Client: The site on the RNA-binding protein KhpA mixes greasy helical surface with lysines and arginine. How does a nanobody cover that surface while accommodating the charges?

The target is: MKQLLETIAKSLVDCPDEVQVSEVTGEQSIILELKVAPEDMGKVIGKQGRIAKAIRTVIKAAAVKENKRVVVEII

The starting nanobody is: EVQLVESGGGLVQPGRSLTLSCAASGFSIRGLVLGWYRQAPGKQRELVAAIIAEYPAYADSVKGRFTISRDNAKNSIYLQMNSLRPEDTALYYCAAASAKAGKDYWGQGTQVTVSS

In silico complex, binder last:
């Protein structure tokens, strides 16, 4: 999950070296925190949140294959 | 001219299949976030399927029935829709988003109607 989210985010931004993904275990799920350069925030969110939604949908699909519940937070 | 053009919609009986095609012109789909959306009358437009690089994903309502794909050489995006149900009736939109350029491209939509 973590590496997949990193790979996707790095492909979408202008500053891939500033992409950081942290994994935090929550009560009922794994939380992946995606941090990007401030100038790249709009790129991972997209207009009306379309890109962020696509990212979350892809990560959720991968998590289901591993029988895990994952939430992506973009910081 | 920059555009996405959908085709392949129509009226079909429940349980049948359709393949939607989306041809891009004036820009390359390579490296873009690609998706299919649908909007039924009186409802909000919803994501049906997305593909980022080699990773597809689907709305829960269509998992196992729909398959998104891309062909970079033909600059085209596809949606294979199997086991169609009346609730799949909607106007289907192809979309492409460039994260780096901050640009979205939308098609005009192709109607899919699933009815007896």
């Amino acid at each position: 999950m973590k590496q997949l989210l990193e790979t996707i985010a790095k492909s979408l931004v202008d500053c891939p070296d500033e992409v950081q993904v942290s994994e935090v275990t929550g009560e009922q799920s794994i939380i992946l925190e995606l941090k990007v350069a401030p100038e790249d925030m709009g790129k991972v969110i997209g207009k009306q949140g379309r890109i962020a939604k696509a990212i979350r949908t892809v990560i959720k699909a991968a998590a289901v294959k591993e029988n895990k519940r994952v939430v992506v937070e973009i910081i | 001219e920059v555009q996405l053009v959908e085709s392949g919609g129509g009226l079909v009986q429940p349980g049948r299949s359709l393949t939607l095609s989306c041809a891009a012109s004036g820009f390359s789909i390579r490296g873009l976030v690609l998706g299919w959306y649908r909007q039924a009358p009186g409802k909000q437009r919803e994501l049906v399927a997305a593909i980022i690089a080699e990773y597809p994903a689907y709305a829960d309502s269509v998992k196992g029935r729909f398959t998104i794909s891309r062909d970079n050489a033909k600059n085209s995006i596809y949606l294979q829709m199997n086991s169609l149900r009346p609730e799949d009736t909607a106007l289907y939109y192809c979309a492409a988003a460039s994260a780096k350029a901050g640009k979205d491209y939308w098609g005009q939509g192709t109607q899919v109607t699933v009815s007896s």

Consultant: The structures and outcomes here are computed rather than measured, so every effect on binding is a prediction. Numbering runs sequentially along each chain, not by an antibody scheme.

Client: The binder's Ile52, in CDR2, rests against target Ile8, Ala54, Ile55 and Val58. True or false: Ile52Leu is predicted to outperform the start.

Consultant: False, it underperforms badly, with no reliable bound arrangement. Leucine is equally large and greasy, so the position of the branch probably matters here.

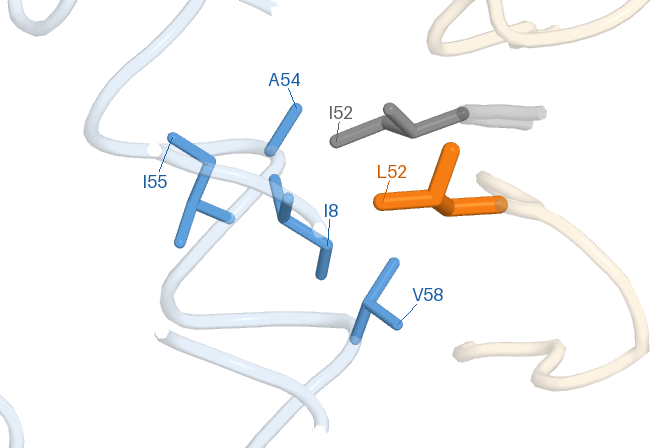
Ile52Leu, with the old side chain gray, the new one orange, and target Ile8, Ala54, Ile55 and Val58 blue. In every panel, a dashed line is a polar contact in that particular model; only those that persist from model to model count as bonds in the text.

Client: Binder Asp104, in CDR3, touches target Lys47 and forms a salt bridge with Arg50. Would Asp104Tyr be a gain or a loss for binding?

Consultant: A large predicted loss, and the binder's placement becomes uncertain. A bulky neutral ring may suit these positive neighbors less than a small acid does.

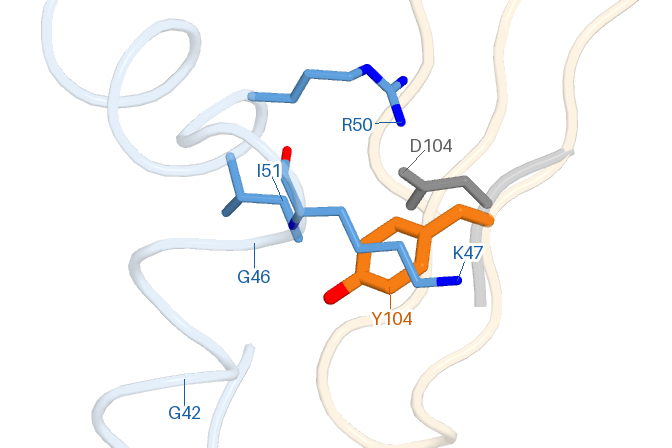
Asp104Tyr overlaid on the earlier pose, with target Gly42, Gly46, Lys47, Arg50 and Ile51.

Client: Back at binder Ile52, among target Ile8, Ala54, Ile55 and Val58, does Ile52Pro make the binder stickier?

Consultant: No, far less sticky in the prediction, and no convincing complex emerges. Proline has less reach and constrains the backbone, either of which could spoil the fit.

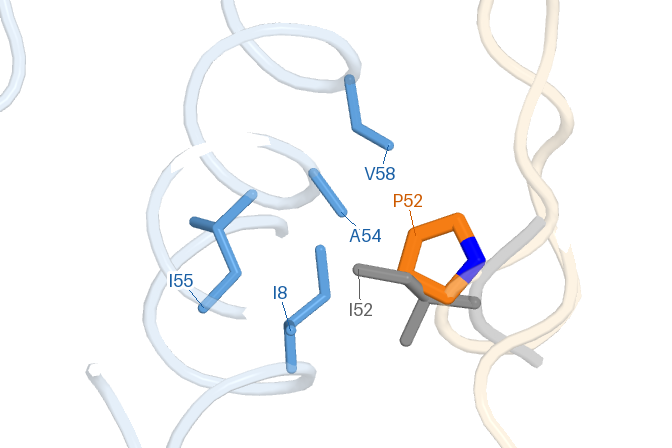
Ile52Pro beside target Ile8, Ala54, Ile55 and Val58.

Client: Binder Ala53, in CDR2, has no consistent target contact. True or false: Ala53Ile would outperform the start, still the running best.

Consultant: True, by a wide predicted margin, and this becomes the running best. Isoleucine reaches target Thr7, Ile8 and Ser11, probably burying helical surface that alanine leaves uncovered.

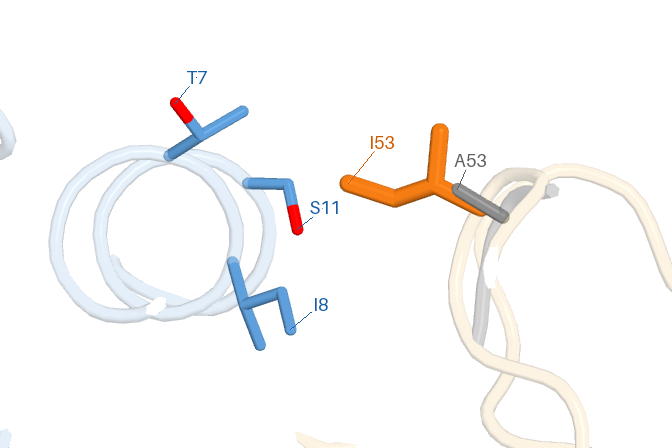
Ala53Ile with target Thr7, Ile8 and Ser11.

Client: Binder Ser98, in CDR3, also lacks a regular partner on the target. Would Ser98Thr be a gain or a loss?

Consultant: A large computed loss, leaving the binding mode unresolved. The contacts do not explain it, though the added methyl might disturb the loop's shape.

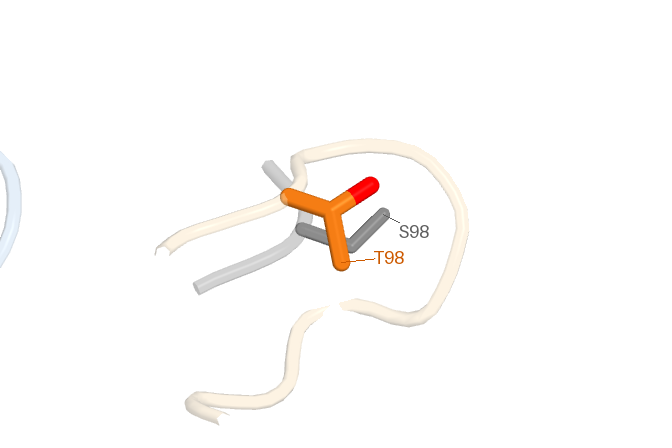
Ser98Thr, with no target residue near enough to draw.

Client: In the running best, Lys100 of CDR3 lies against target Leu12 and Val13. Does Lys100Met make the binder stickier?

Consultant: No, it is expected to be much less sticky, and its position on the target is unclear. Methionine keeps a long nonpolar chain but lacks the charge, so lysine's amino group may matter, perhaps through nearby target Asp14 and Asp40.

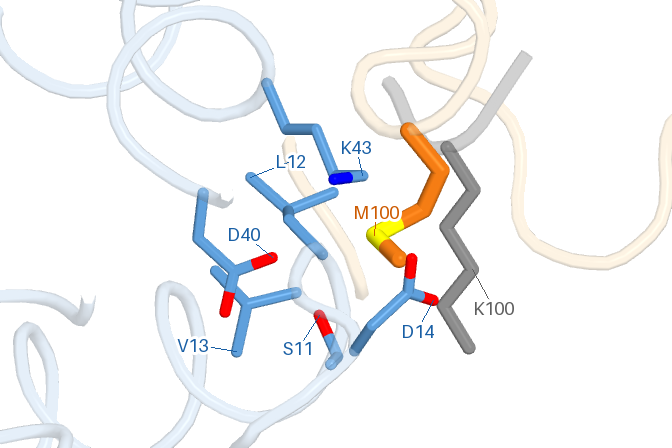
Lys100Met overlaid on the earlier pose, with target Ser11, Leu12, Val13, Asp14, Asp40 and Lys43.

Client: Binder Ser28, in CDR1, makes no lasting target contact. True or false: Ser28Thr would outperform the running best.

Consultant: False, the two are predicted to tie, so serine stays. Threonine finds no steady partner either, which probably explains the indifference.

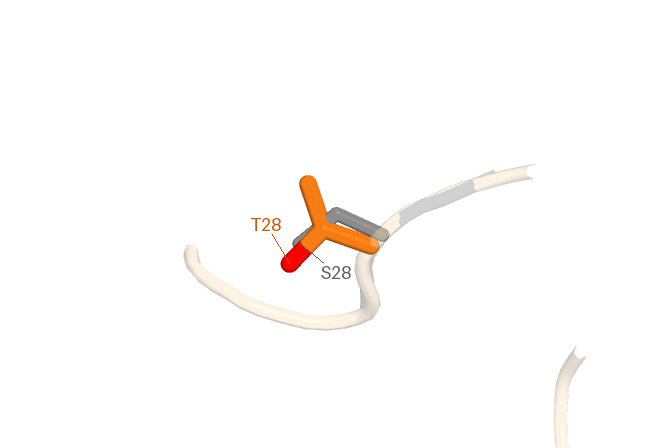
Ser28Thr, with no target residue within drawing range.

Client: Binder Ala99, in CDR3, sits against target Leu12 and Lys43. Would Ala99Ser be a gain or a loss?

Consultant: Neither one, as modelled, and alanine is retained. Serine keeps both contacts and adds a hydrogen bond to the backbone of target Leu12. That bond may only repay the cost of taking a hydroxyl out of water.

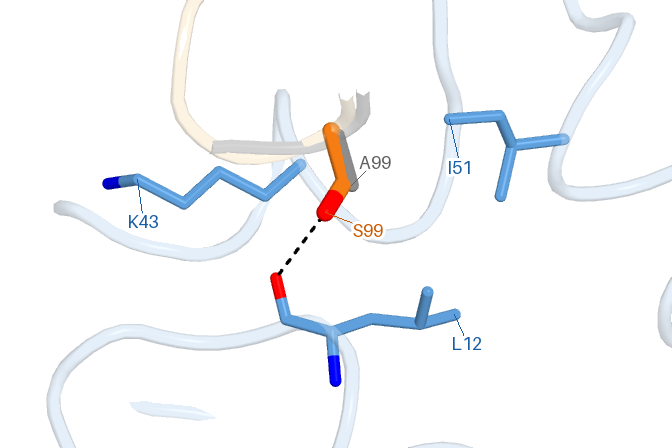
Ala99Ser with target Leu12, Lys43 and Ile51.

Client: Binder Ala97, in CDR3, touches target Ile51. Does Ala97Leu make the binder stickier?

Consultant: Yes, stickier by prediction, so it joins Ala53Ile in the running best. Leucine covers target Arg50 as well as Ile51, and binder Val33 picks up target Leu12. The extra nonpolar burial seems to outweigh losing the salt bridge between binder Asp104 and target Arg50.

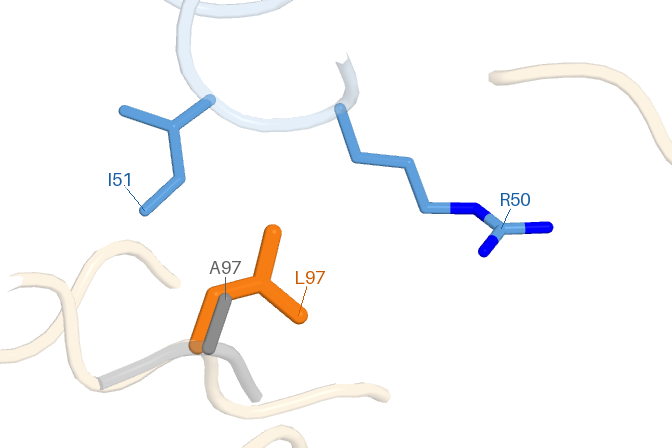
Ala97Leu with target Arg50 and Ile51.

Client: That leaves binder Asp104 leaning on target Lys47. True or false: Asp104Gln would outperform the running best.

Consultant: False, it is predicted to underperform. Glutamine hydrogen-bonds to the backbone of target Lys47, and binder Lys100 gains contact with target Val13, but binder Gly102 loses its backbone hydrogen bond to Lys47. Together with the tyrosine trial, this suggests that a negative charge helps here even without a salt bridge.

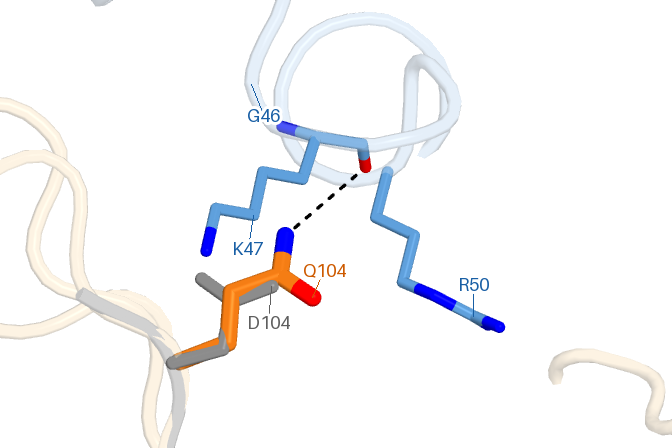
Asp104Gln with target Gly46, Lys47 and Arg50.

Client: Binder Val33, in CDR1, now meets target Leu12 and Ile51. Would Val33Met be a gain or a loss?

Consultant: A large loss in the prediction, with no dependable placement on the target. The space probably fits compact valine and cannot take a longer chain.

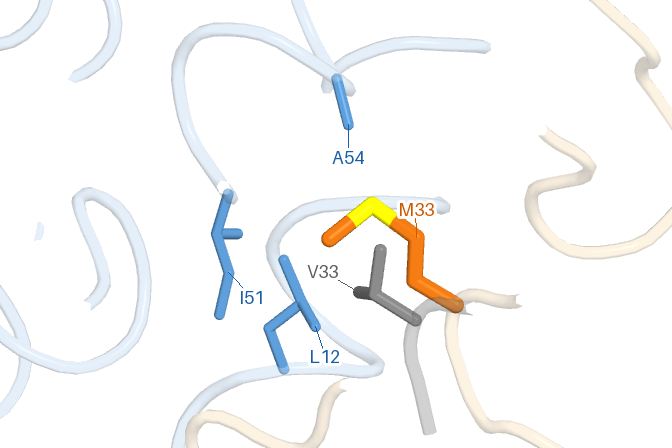
Val33Met with target Leu12, Ile51 and Ala54.

Client: Binder Ala57, in CDR2, rests on target Thr57 and Val58. Does Ala57Gly make the binder stickier?

Consultant: Yes, it is computed to be stickier, and the edit is carried forward. Glycine only grazes target Thr57, Val58 and Ala61, while binder Ala50 gains contact with target Ala54 and binder Asp104 loses contact with target Lys47. Removing the methyl, or freeing the backbone, may let CDR2 settle better against the helix.

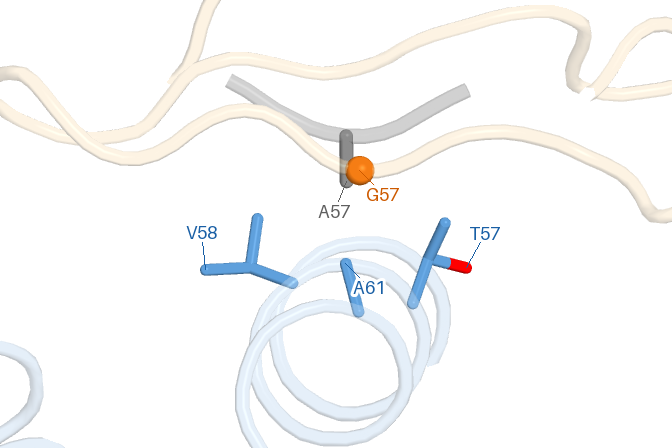
Ala57Gly with target Thr57, Val58 and Ala61.

Client: Take that binder Ala50, in CDR2, on target Ala54. True or false: Ala50Ile would outperform the running best.

Consultant: False, the prediction is a tie, and alanine stays. Isoleucine touches target Thr57 as well as Ala54, and binder Ala99 reaches target Ile51. There appears to be room, but the added contacts bring no clear benefit.

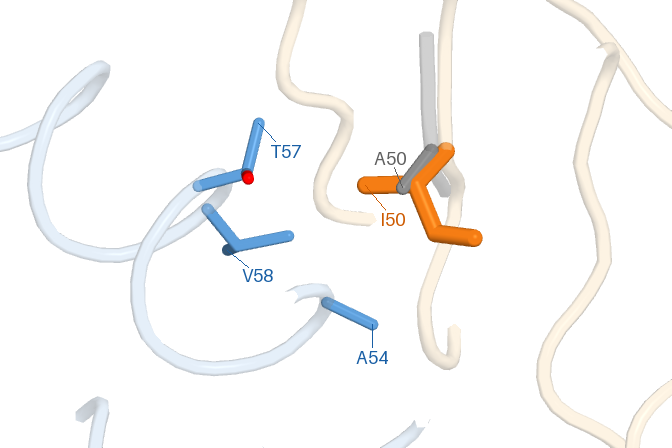
Ala50Ile with target Ala54, Thr57 and Val58.

Client: Binder Leu97 covers target Arg50 and Ile51. Would Leu97Met be a gain or a loss?

Consultant: Neither one is predicted, so leucine remains. Methionine touches the same pair, suggesting that either long nonpolar side chain can cover Ile51 and the hydrocarbon stem of Arg50.

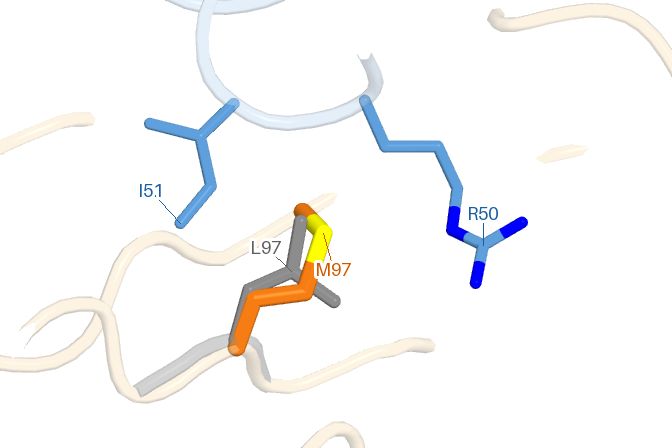
Leu97Met with target Arg50 and Ile51.

Client: Binder Ala99 still sits against target Leu12 and Lys43. Does Ala99Leu make the binder stickier?

Consultant: No, far less sticky as modelled. Leucine keeps those neighbors and adds target Val44 and Ile51, yet more contacts need not mean a better fit. Its bulk probably strains a spot suited to alanine or serine.

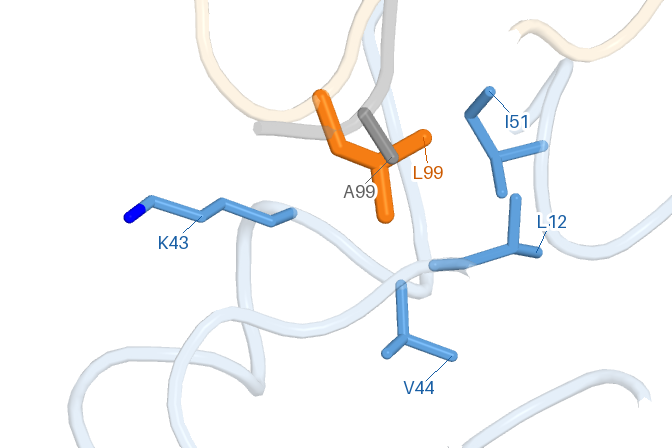
Ala99Leu with target Leu12, Lys43, Val44 and Ile51.

Client: Binder Ile52 still nestles among target Ile8, Ala54, Ile55 and Val58. True or false: Ile52Trp would outperform the running best.

Consultant: False, it is expected to fall far short. Tryptophan lies on target Leu4, Thr7 and Ile8, leaving the other helix. Binder Val33 and Lys100 lose target Leu12, and binder Leu97 loses target Arg50, although binder Tyr37 gains a hydrogen bond to that arginine's backbone. The ring seems too large for isoleucine's niche and may shift the whole interface.

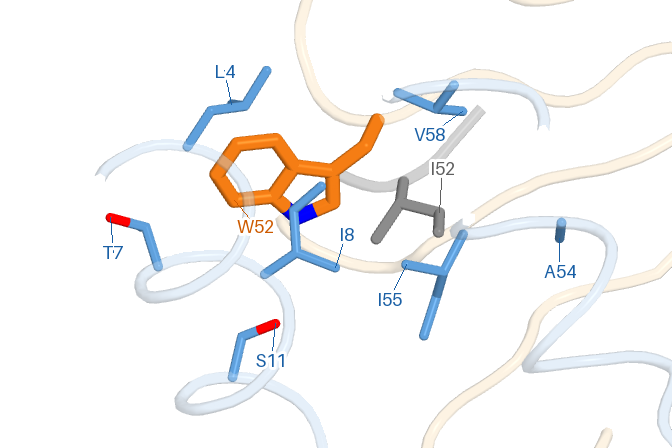
Ile52Trp with target Leu4, Thr7, Ile8, Ser11, Ala54, Ile55 and Val58.

Client: With binder Ala99 touching target Leu12 and the positive Lys43, would Ala99Glu be a gain or a loss?

Consultant: A predicted loss. Glutamate touches target Gly42 and Lys43 without forming a salt bridge, and gives up Leu12. Binder Lys100 also leaves Leu12, while gaining a salt bridge to target Asp14. Again a larger residue seems to fit poorly, here at the cost of nonpolar contact.

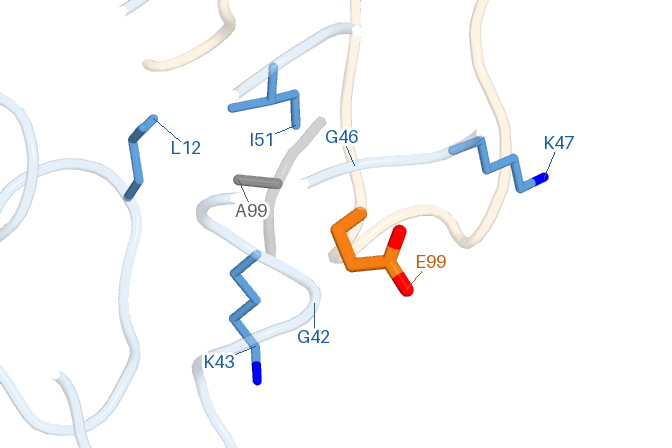
Ala99Glu with target Leu12, Gly42, Lys43, Gly46, Lys47 and Ile51.

Client: Binder Ala50 touches only target Ala54. Does Ala50Val make the binder stickier?

Consultant: No, about equally sticky in the prediction, so the running best stands. Like isoleucine, valine adds target Thr57, and binder Ala99 meets target Ile51. This position appears tolerant of aliphatic side chains of several sizes.

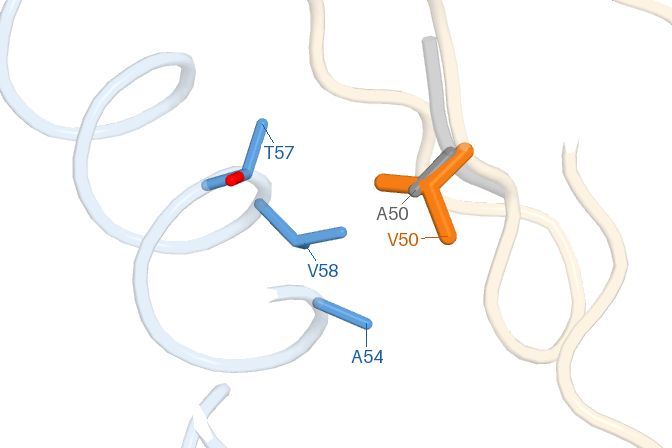
Ala50Val with target Ala54, Thr57 and Val58.

Client: Binder Gly102, in CDR3, hydrogen-bonds through its backbone to target Lys47. True or false: Gly102Ala would outperform the running best.

Consultant: False, the computed result is a tie, and glycine is kept. Alanine preserves the bond, presumably because it needs only the backbone and the loop tolerates a methyl.

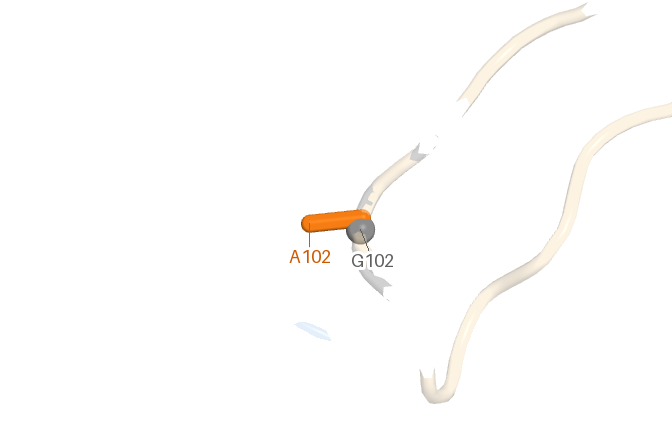
Gly102Ala, shown without any target residue.

Client: Which design is best overall?

Consultant: The one carrying Ala53Ile, Ala57Gly and Ala97Leu, which is predicted to bind far better than the start, with a confidently modelled interface.

Its sequence is: EVQLVESGGGLVQPGRSLTLSCAASGFSIRGLVLGWYRQAPGKQRELVAAIIIEYPGYADSVKGRFTISRDNAKNSIYLQMNSLRPEDTALYYCAALSAKAGKDYWGQGTQVTVSS

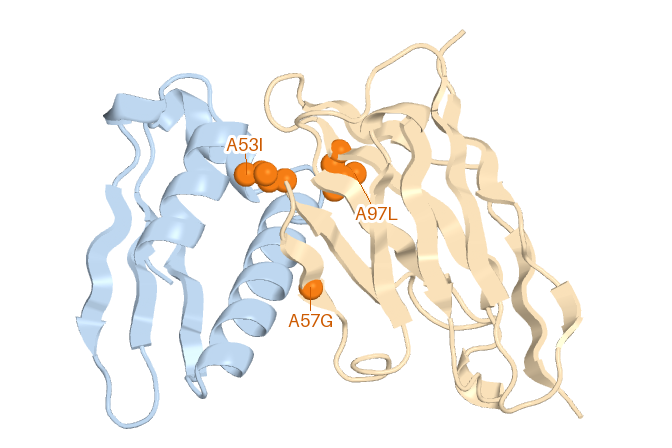
The whole final complex, target pale blue and binder pale orange, with the side chains that differ from the start as orange spheres.

Client: So what does this target want from a binder?

Consultant: The predictions favor closely fitted nonpolar cover for its helices. In CDR2, that means Ile52 among target Ile8, Ala54, Ile55 and Val58, Ile53 on target Thr7, Ile8 and Ser11, and glycine at binder position 57. Compact binder Val33 meets target Leu12 and Ile51, while leucine or methionine at binder position 97 covers target Arg50 and Ile51.

Around that core, they favor a small residue at binder position 99, the charged Lys100 and Asp104, and Ser98 despite its lack of steady contact. Binder positions 28, 50 and 102 tolerate the modest edits tried. The predictions argue against reshaping Ile52, adding bulk at positions 33 or 99, and replacing those two charged residues with neutral ones.